# Substitutions in a minibinder against a DUF479 protein

The starting design was an 85-residue minibinder with three helices, modelled against a DUF479 domain-containing protein from Flavobacteriales. Outcomes here are predicted changes in binding rather than measurements, and the structures were likewise computed.

Target: MNFLGHLYFSKNDHDLMIANLFGDSVKGKKYLQYSKKIQEGVLLHRKIDYYIDNHPSVKSLRLKLYNELPKVAGIAIDLYFDHLLAIYWNRYHDKPFELFLEDFYNFRSHFEQELGHDFSIFLNRLRTKQWINHYPTFYGLEKLSWGVSNRISFENNLHLAPKVFKKNNHEIEAVFFDFMQDAKEDLA

Starting design: MSFDDDDKSDFTEDELGAIYRAMKSNGMSEEEAQKIIEEFRKKQEKKRKKKDDDDDDDDDDDLDFLFFMLMLFLKLYKRLQRYNF

Co-folded model of the target and the binder:
């Protein structure tokens, strides 16, 4: 999972959502230099990523998709799961998808100045351009798959991930539902 | 507020610096990072020329998409390296 999944698993705490997203910018033990909420968010960020990477059904799916998406099956699953989370949002959250995102985009944390200039640029662009709103669309999945495929330095077929998604839709969805059932309990 | 109609999607040198630092901190080579920064500059220059042509069916989402895509790629890139060992 990427940005939407990290927002979802931040316990409906807008401060934690921002601190979680900042976790990508913080290596090793450098999180210790920040305030307690920011440390909590960085550790949550790492916990979510570790949990997905080691989930038995997700690992099995990654191995299965490797034949069609060699080297990039894990990235494809990350794109698929945020796409599916957006599509099936009403199963997992009481607030409508667009309203959940709007509330996040409008929220301002008191500690944002501590996160540095570079992160503030990212956060501002995320808030104003609102690309996460495209996540429930097949167009969004296609555009992200091509975009990431073009940035990978080695020859890859990640741009075929949307076709692989359609071909394996039932199994990918079944693994997503199984993962979400476990994750809601374990990451709560 | 819309950013597409009046160059609000353009990236300042300071913003391009932030993007460059993000790429380097995620292990991207100097050559790769510089190439991507030049891609941003070229797209911005092409967009400025298209405004005079009044043909903007692309609506310049290309720059904002490029930025979002790059940030997403860098997030996924760390995990990609883990899966290939």
């Amino acid at each position: 999972m990427n940005f939407l999944g990290h927002l979802y698993f931040s316990k409906n705490d807008h401060d934690l959502m921002i601190a979680n997203l900042f976790g990508d910018s913080v290596k090793g033990k450098k999180y210790l230099q920040y305030s307690k909420k920011i440390q909590e968010g960085v550790l949550l960020h790492r916990k979510i990523d570790y949990y997905i990477d080691n989930h038995p059904s997700v690992k099995s799916l990654r191995l299965k998709l490797y034949n069609e998406l060699p080297k990039v099956a894990g990235i494809a699953i990350d794109l698929y799961f945020d796409h599916l989370l957006a599509i099936y949002w009403n199963r997992y959250h009481d607030k409508p998808f667009e309203l959940f995102l709007e509330d996040f985009y409008n929220f301002r944390s008191h500690f944002e100045q501590e996160l540095g200039h570079d992160f503030s640029i990212f956060l501002n662009r995320l808030r104003t351009k609102q690309w996460i709103n495209h996540y429930p669309t097949f167009y969004g999945l296609e555009k992200l798959s091509w975009g990431v495929s073009n940035r990978i330095s080695f020859e890859n077929n990640l741009h075929l991930a949307p076709k692989v998604f359609k071909k394996n839709n039932h199994e990918i969805e079944a693994v997503f539902f199984d993962f979400m059932q476990d994750a809601k309990e374990d990451l709560a | 507020m819309s950013f597409d109609d009046d160059d609000k999607s353009d990236f300042t040198e300071d913003e391009l610096g932030a993007i460059y630092r993000a790429m380097k901190s995620n292990g991207m080579s100097e050559e790769e990072a510089q190439k991507i920064i030049e891609e941003f500059r070229k797209k911005q220059e092409k967009k400025r020329k298209k405004k005079d042509d009044d043909d903007d069916d692309d609506d310049d989402d290309d720059l904002d998409f490029l930025f979002f895509m790059l940030m997403l790629f860098l997030k996924l890139y760390k995990r990609l390296q883990r899966y290939n060992f």

Helix 3 of the binder laid nonpolar side chains across target residues including F3, F122, W131, L144 and I75, and placed basic ones against target D24, D53 and D78. Helix 1 and the preceding loop met target H117, D118, I121 and R125, while helix 2 reached target R151. Each mutant was made from the baseline, the best design up to that point, and compared with it. Substituted positions always belong to the binder.

## Helix 3 and its flanking contacts

The first mutant was S25A+E39R+L80I. S25 had made a backbone hydrogen bond to target K27, E39 a salt bridge to target R151, and L80 nonpolar contacts with target I75 and F154. The combination was predicted to weaken binding sharply. A25 kept the hydrogen bond and I80 added target I152 to its neighbours, but R39 found no stable partner. Replacing an acid with a base near an arginine was a plausible cause, although it was not tested alone.

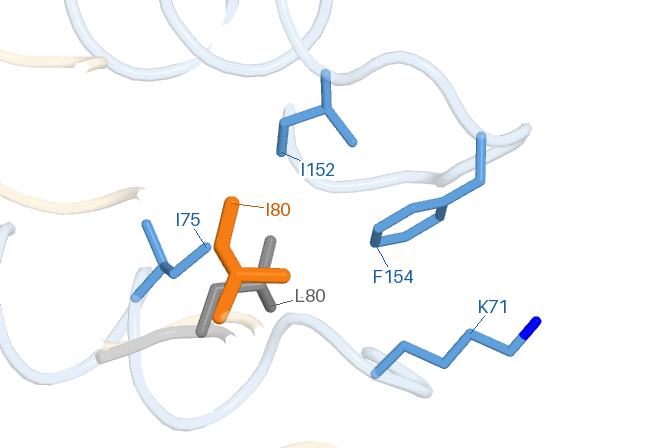
L80I is shown with target K71, I75, I152 and F154, with the old side chain gray, the new one orange and the target's residues blue. The close-ups each come from a single predicted structure, whose polar contacts are dashed; the description keeps to bonds found in a majority of the models.

F67R+F68L+L76E altered the nonpolar face of helix 3. F67 had rested on target F122 and R125, F68 among target F3, L126, W131, I132, Y135 and L144, and L76 against target I75 and D78. The modelled interface deteriorated severely, and the binder could not be placed reliably, leaving its new contacts unknown. Putting like charges near target R125 and D78 while shrinking a well-surrounded ring could all have contributed.

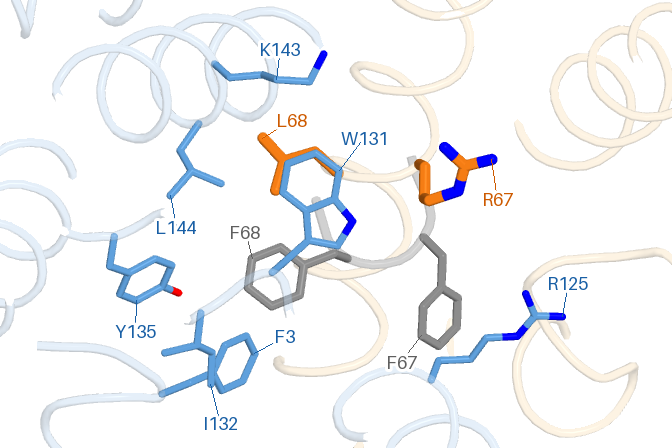
F68L and F67R are laid onto the earlier design's pose, beside target F3, R125, W131, I132, Y135, K143 and L144.

L76Y alone replaced the leucine that lay against target I75 and D78. The modelled interaction got stronger, and this mutant became the baseline. Y76 kept both contacts and hydrogen-bonded to target D78, while binder L80 and Y83 gained packing nearby. Tyrosine probably suited this mixed site because it offers a ring to the isoleucine and a hydroxyl to the carboxylate.

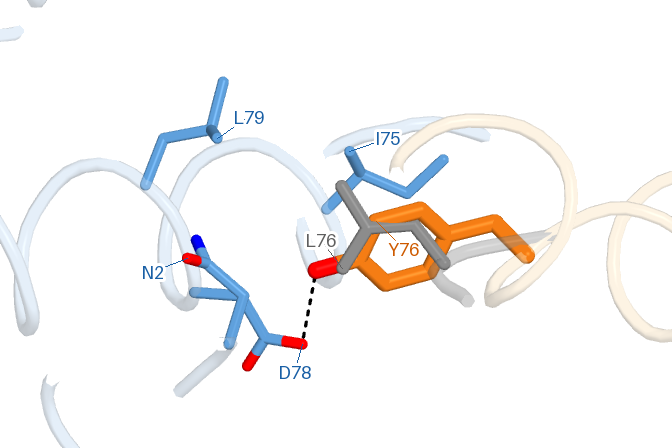
L76Y is shown with target N2, I75, D78 and L79.

F68M exchanged the ring that now sat among target F3, L126, W131, Y135 and L144. It was predicted to weaken binding and was not kept. M68 touched target F3, F122 and W131 but lost the rest, and binder K75 traded its salt bridge with target D24 for a hydrogen bond to target H6. A slender, flexible chain apparently filled this aromatic-rich hollow less well.

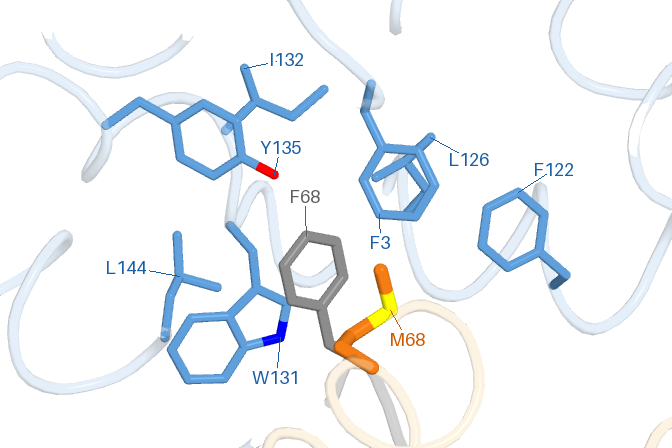
F68M is shown with target F3, F122, L126, W131, I132, Y135 and L144.

## The surfaces around target R125 and R151

S9D changed a loop residue whose backbone was hydrogen-bonded to target R125. Predicted binding stayed about the same, as did the baseline. D9 retained that bond and formed a salt bridge with target K129, while binder R79 lost one with target D53. The loss may have offset the gain, or the new pair may simply have been worth little.

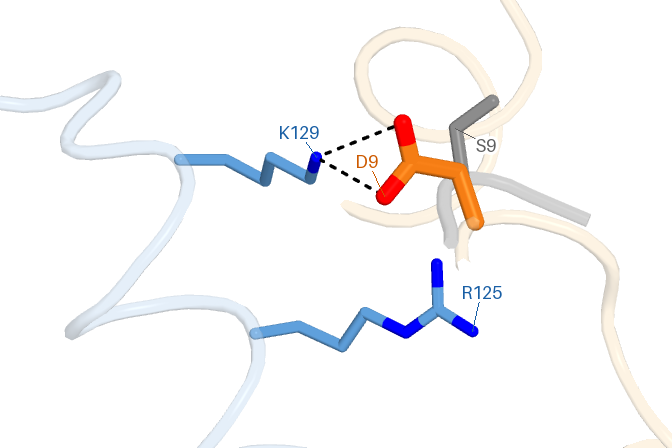
S9D is shown with target R125 and K129.

In helix 2, I36D replaced an isoleucine lying against target R151. The modelled interaction got much weaker. D36 did form a salt bridge with the arginine, although the backbone bond from binder S9 to target R125 disappeared. The contacts did not readily explain so large a decline; the cost of stripping water from a carboxylate, or of disturbing helix 2, may have outweighed the pairing.

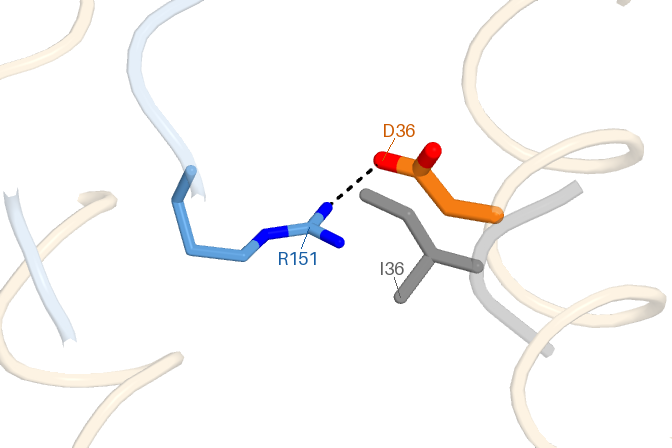
I36D is shown with target R151.

E15V+I36Q+K78D touched all three helices. E15 had contacted target I121 and paired with target R125, I36 had leaned on target R151, and K78 had lain near the like charge of target K27. The modelled interface was essentially unchanged, and the mutant was set aside. V15 only grazed target I121, Q36 hydrogen-bonded to target R151, including its backbone, and D78 of the binder had no lasting partner. Relief of repulsion may have balanced the lost salt bridge. In this company, position 36 tolerated a neutral polar residue.

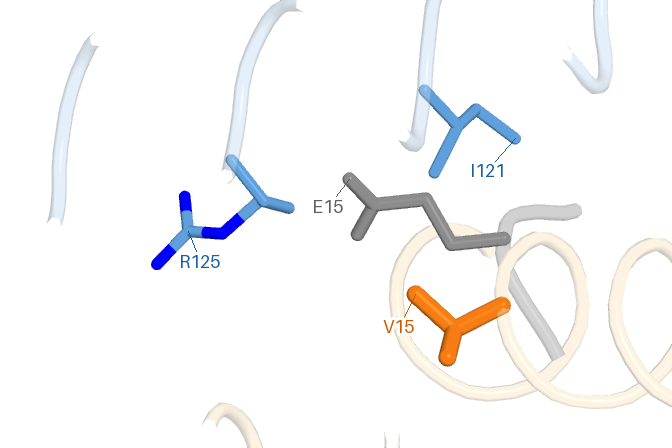
E15V is shown with target I121 and R125.

D64M+F67Y+M69S altered the early part of helix 3. D64 had formed salt bridges with target R125 and K129, F67 had covered target F122 and R125, and M69 had met target L144 and G147. Together they were predicted to strengthen binding, and all three joined Y76 in the baseline. M64 lay along target K129, Y67 kept the same neighbours, and S69 touched only target G147. Binder F68 shifted toward target F122 and R125, away from F3, Y135 and L144, and binder D62 paired with target K143. The helix may have settled more comfortably, but no single substitution could be credited.

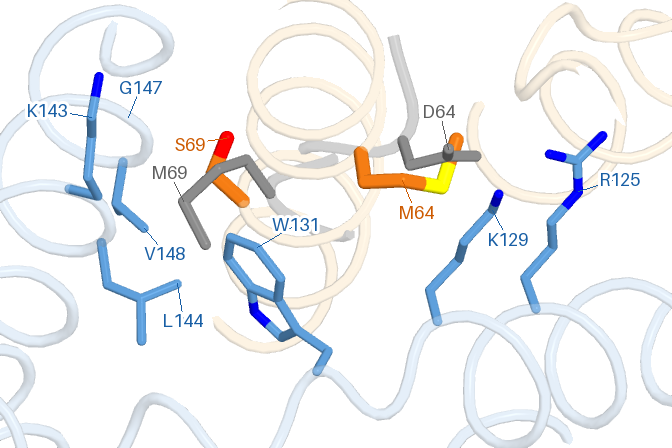
D64M and M69S are shown with target R125, K129, W131, K143, L144, G147 and V148.

S9D was tried again in this background, where the S9 backbone still bonded to target R125. The modelled interaction was neither appreciably stronger nor weaker, and serine stayed. D9 once more added a salt bridge to target K129, this time with no loss elsewhere, suggesting that this loop pairing contributed little.

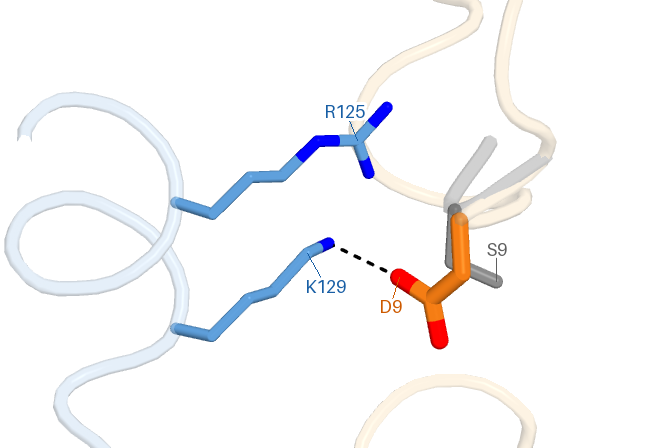
S9D is shown in the updated background with target R125 and K129.

In R21H+E39D+Y67F, the outgoing R21 and E39 had formed salt bridges with target D118 and R151, respectively, and Y67 had rested on target F122 and R125. The modelled interface deteriorated, so the baseline stood. H21 made a hydrogen bond to target D118 in place of the salt bridge, while D39 and F67 preserved their predecessors' contacts. Loss of the charge at position 21 or the hydroxyl at position 67 might have mattered, but their effects were not separated.

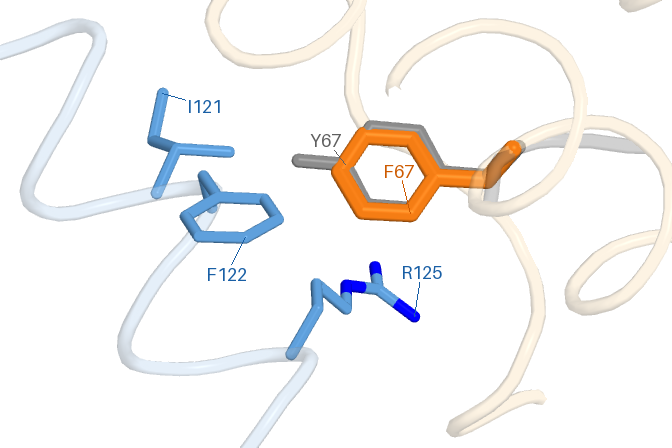
Y67F is shown with target I121, F122 and R125.

## Along the nonpolar face of helix 3

E39I+L70Q+Y76L replaced the glutamate paired with target R151, a leucine that brushed the same arginine, and the tyrosine beside target I75 and D78. Binding was predicted to weaken, and none was retained. I39 scarcely reached target R151, Q70 packed against it, and L76 contacted only target D78, without a hydrogen bond. The result agreed with the earlier preference for tyrosine, though the missing salt bridge could have shared the blame.

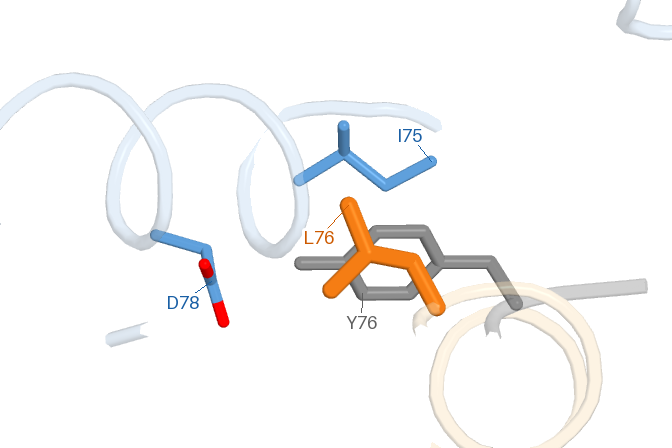
Y76L is shown with target I75 and D78.

S9K+M64F+F73H followed. S9 had bonded through its backbone to target R125, M64 had touched target K129, and F73 had spanned target V148, R151 and I152. The modelled interaction got weaker, leaving the baseline in place. K9 kept the backbone bond and F64 extended to target R125 and W131, but H73 lost target V148. A smaller, more polar ring may have suited that patch poorly, and lysine added positive charge near a basic surface.

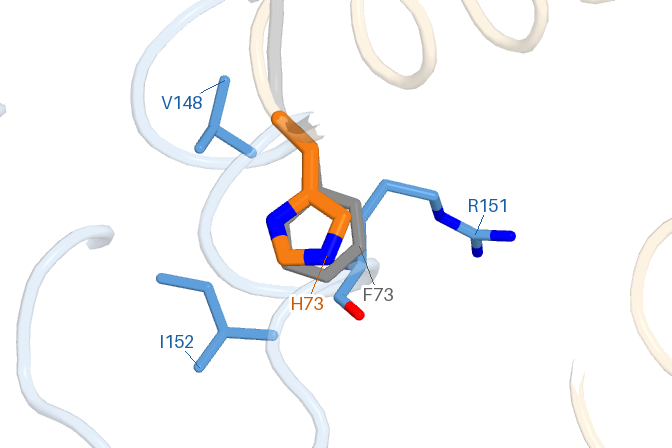
F73H is shown with target V148, R151 and I152.

S69L+L80W+Y83I changed the serine against target G147, the leucine among target I75, I152 and F154, and the tyrosine on target K71 and F154. A large deterioration of the modelled interface ruled the mutant out. L69 reached target L144 as well as G147, but W80 retained only target F154, and I83 made no persistent contact. Lost packing at the end of helix 3 was a likely contributor.

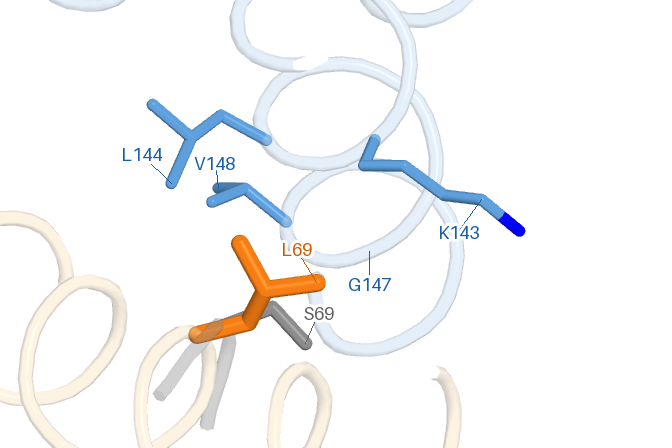
S69L is shown with target K143, L144, G147 and V148.

## The rim of the interface and helix 1

Q81L replaced a glutamine with no consistent target contact. Predicted binding hardly moved, and the substitution was not adopted. L81 did not engage the target either, so its nonpolar surface presumably had nothing to cover.

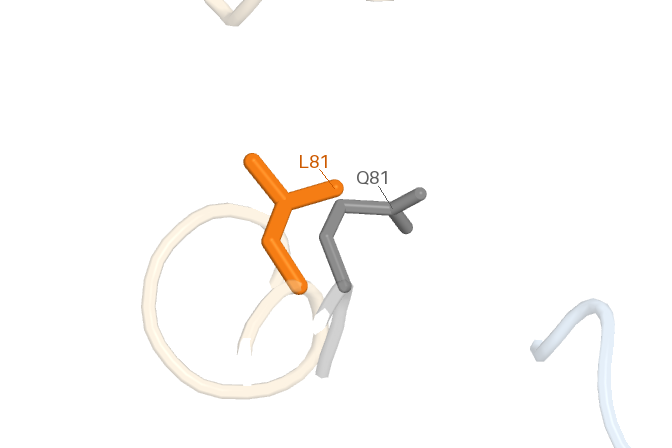
Q81L is shown, with no target residue close enough to be drawn.

S9Y+F11H+R21D involved the loop and helix 1. S9 and F11 had both contacted target R125, and R21 had paired with target D118. The mutant was predicted to weaken binding greatly and was discarded. Y9 and H11 made no sustained contact, and D21 sat against the like charge of target D118. Binder D10 and D14 also lost their hydrogen bonds to target R125 and H117, respectively. Repulsion and a displaced loop probably combined to loosen this edge.

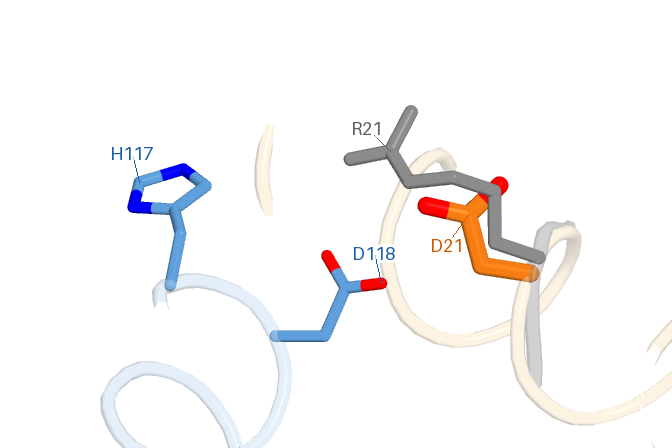
R21D is shown with target H117 and D118.

A22K lengthened a helix 1 residue that had no regular target partner. The modelled interaction remained much as it was, and alanine was kept. K22 formed a salt bridge with target D24 and a hydrogen bond to target S25. Immobilizing a flexible lysine may have cost about as much as these contacts returned.

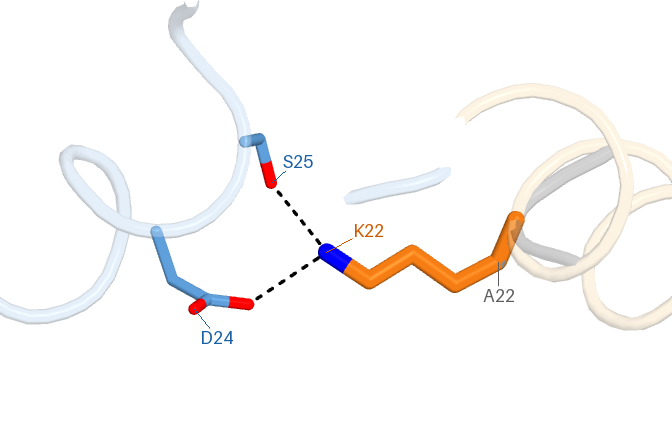
A22K is shown with target D24 and S25.

## The resulting interface

The best design overall carried D64M+F67Y+M69S+L76Y. It was predicted to bind more strongly than the starting design, and its interface was modelled with confidence.

Final design: MSFDDDDKSDFTEDELGAIYRAMKSNGMSEEEAQKIIEEFRKKQEKKRKKKDDDDDDDDDDDLMFLYFSLMLFLKYYKRLQRYNF

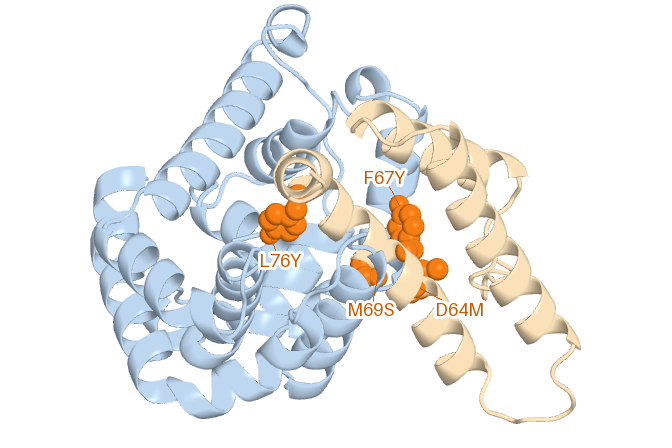
The whole final complex is shown with the target pale blue, the binder pale orange and the side chains that differ from the start as orange spheres.

The predictions favored a binder anchored by helix 3. The clearest preferences were tyrosine over leucine at position 76, serving both target I75 and D78, and phenylalanine over methionine at position 68, beside target F122, L126 and W131. M64, Y67 and S69 were favored as a set. Evidence from combined substitutions supported keeping F73, L80 and Y83 on the largely nonpolar surface around target V148, I152 and F154, with R21 facing target D118 and E39 facing target R151. Binder K75 and R79 paired with target D49 and D53 but were never varied.

The predictions argued against aspartate at position 36, where isoleucine packed on target R151, and, less directly, against like charges opposite target D78, D118, R125 or R151. Extra salt bridges from positions 9 and 22 brought no clear predicted gain, so the models favored preserving the packing of helix 3 over adding charge pairs at the rim.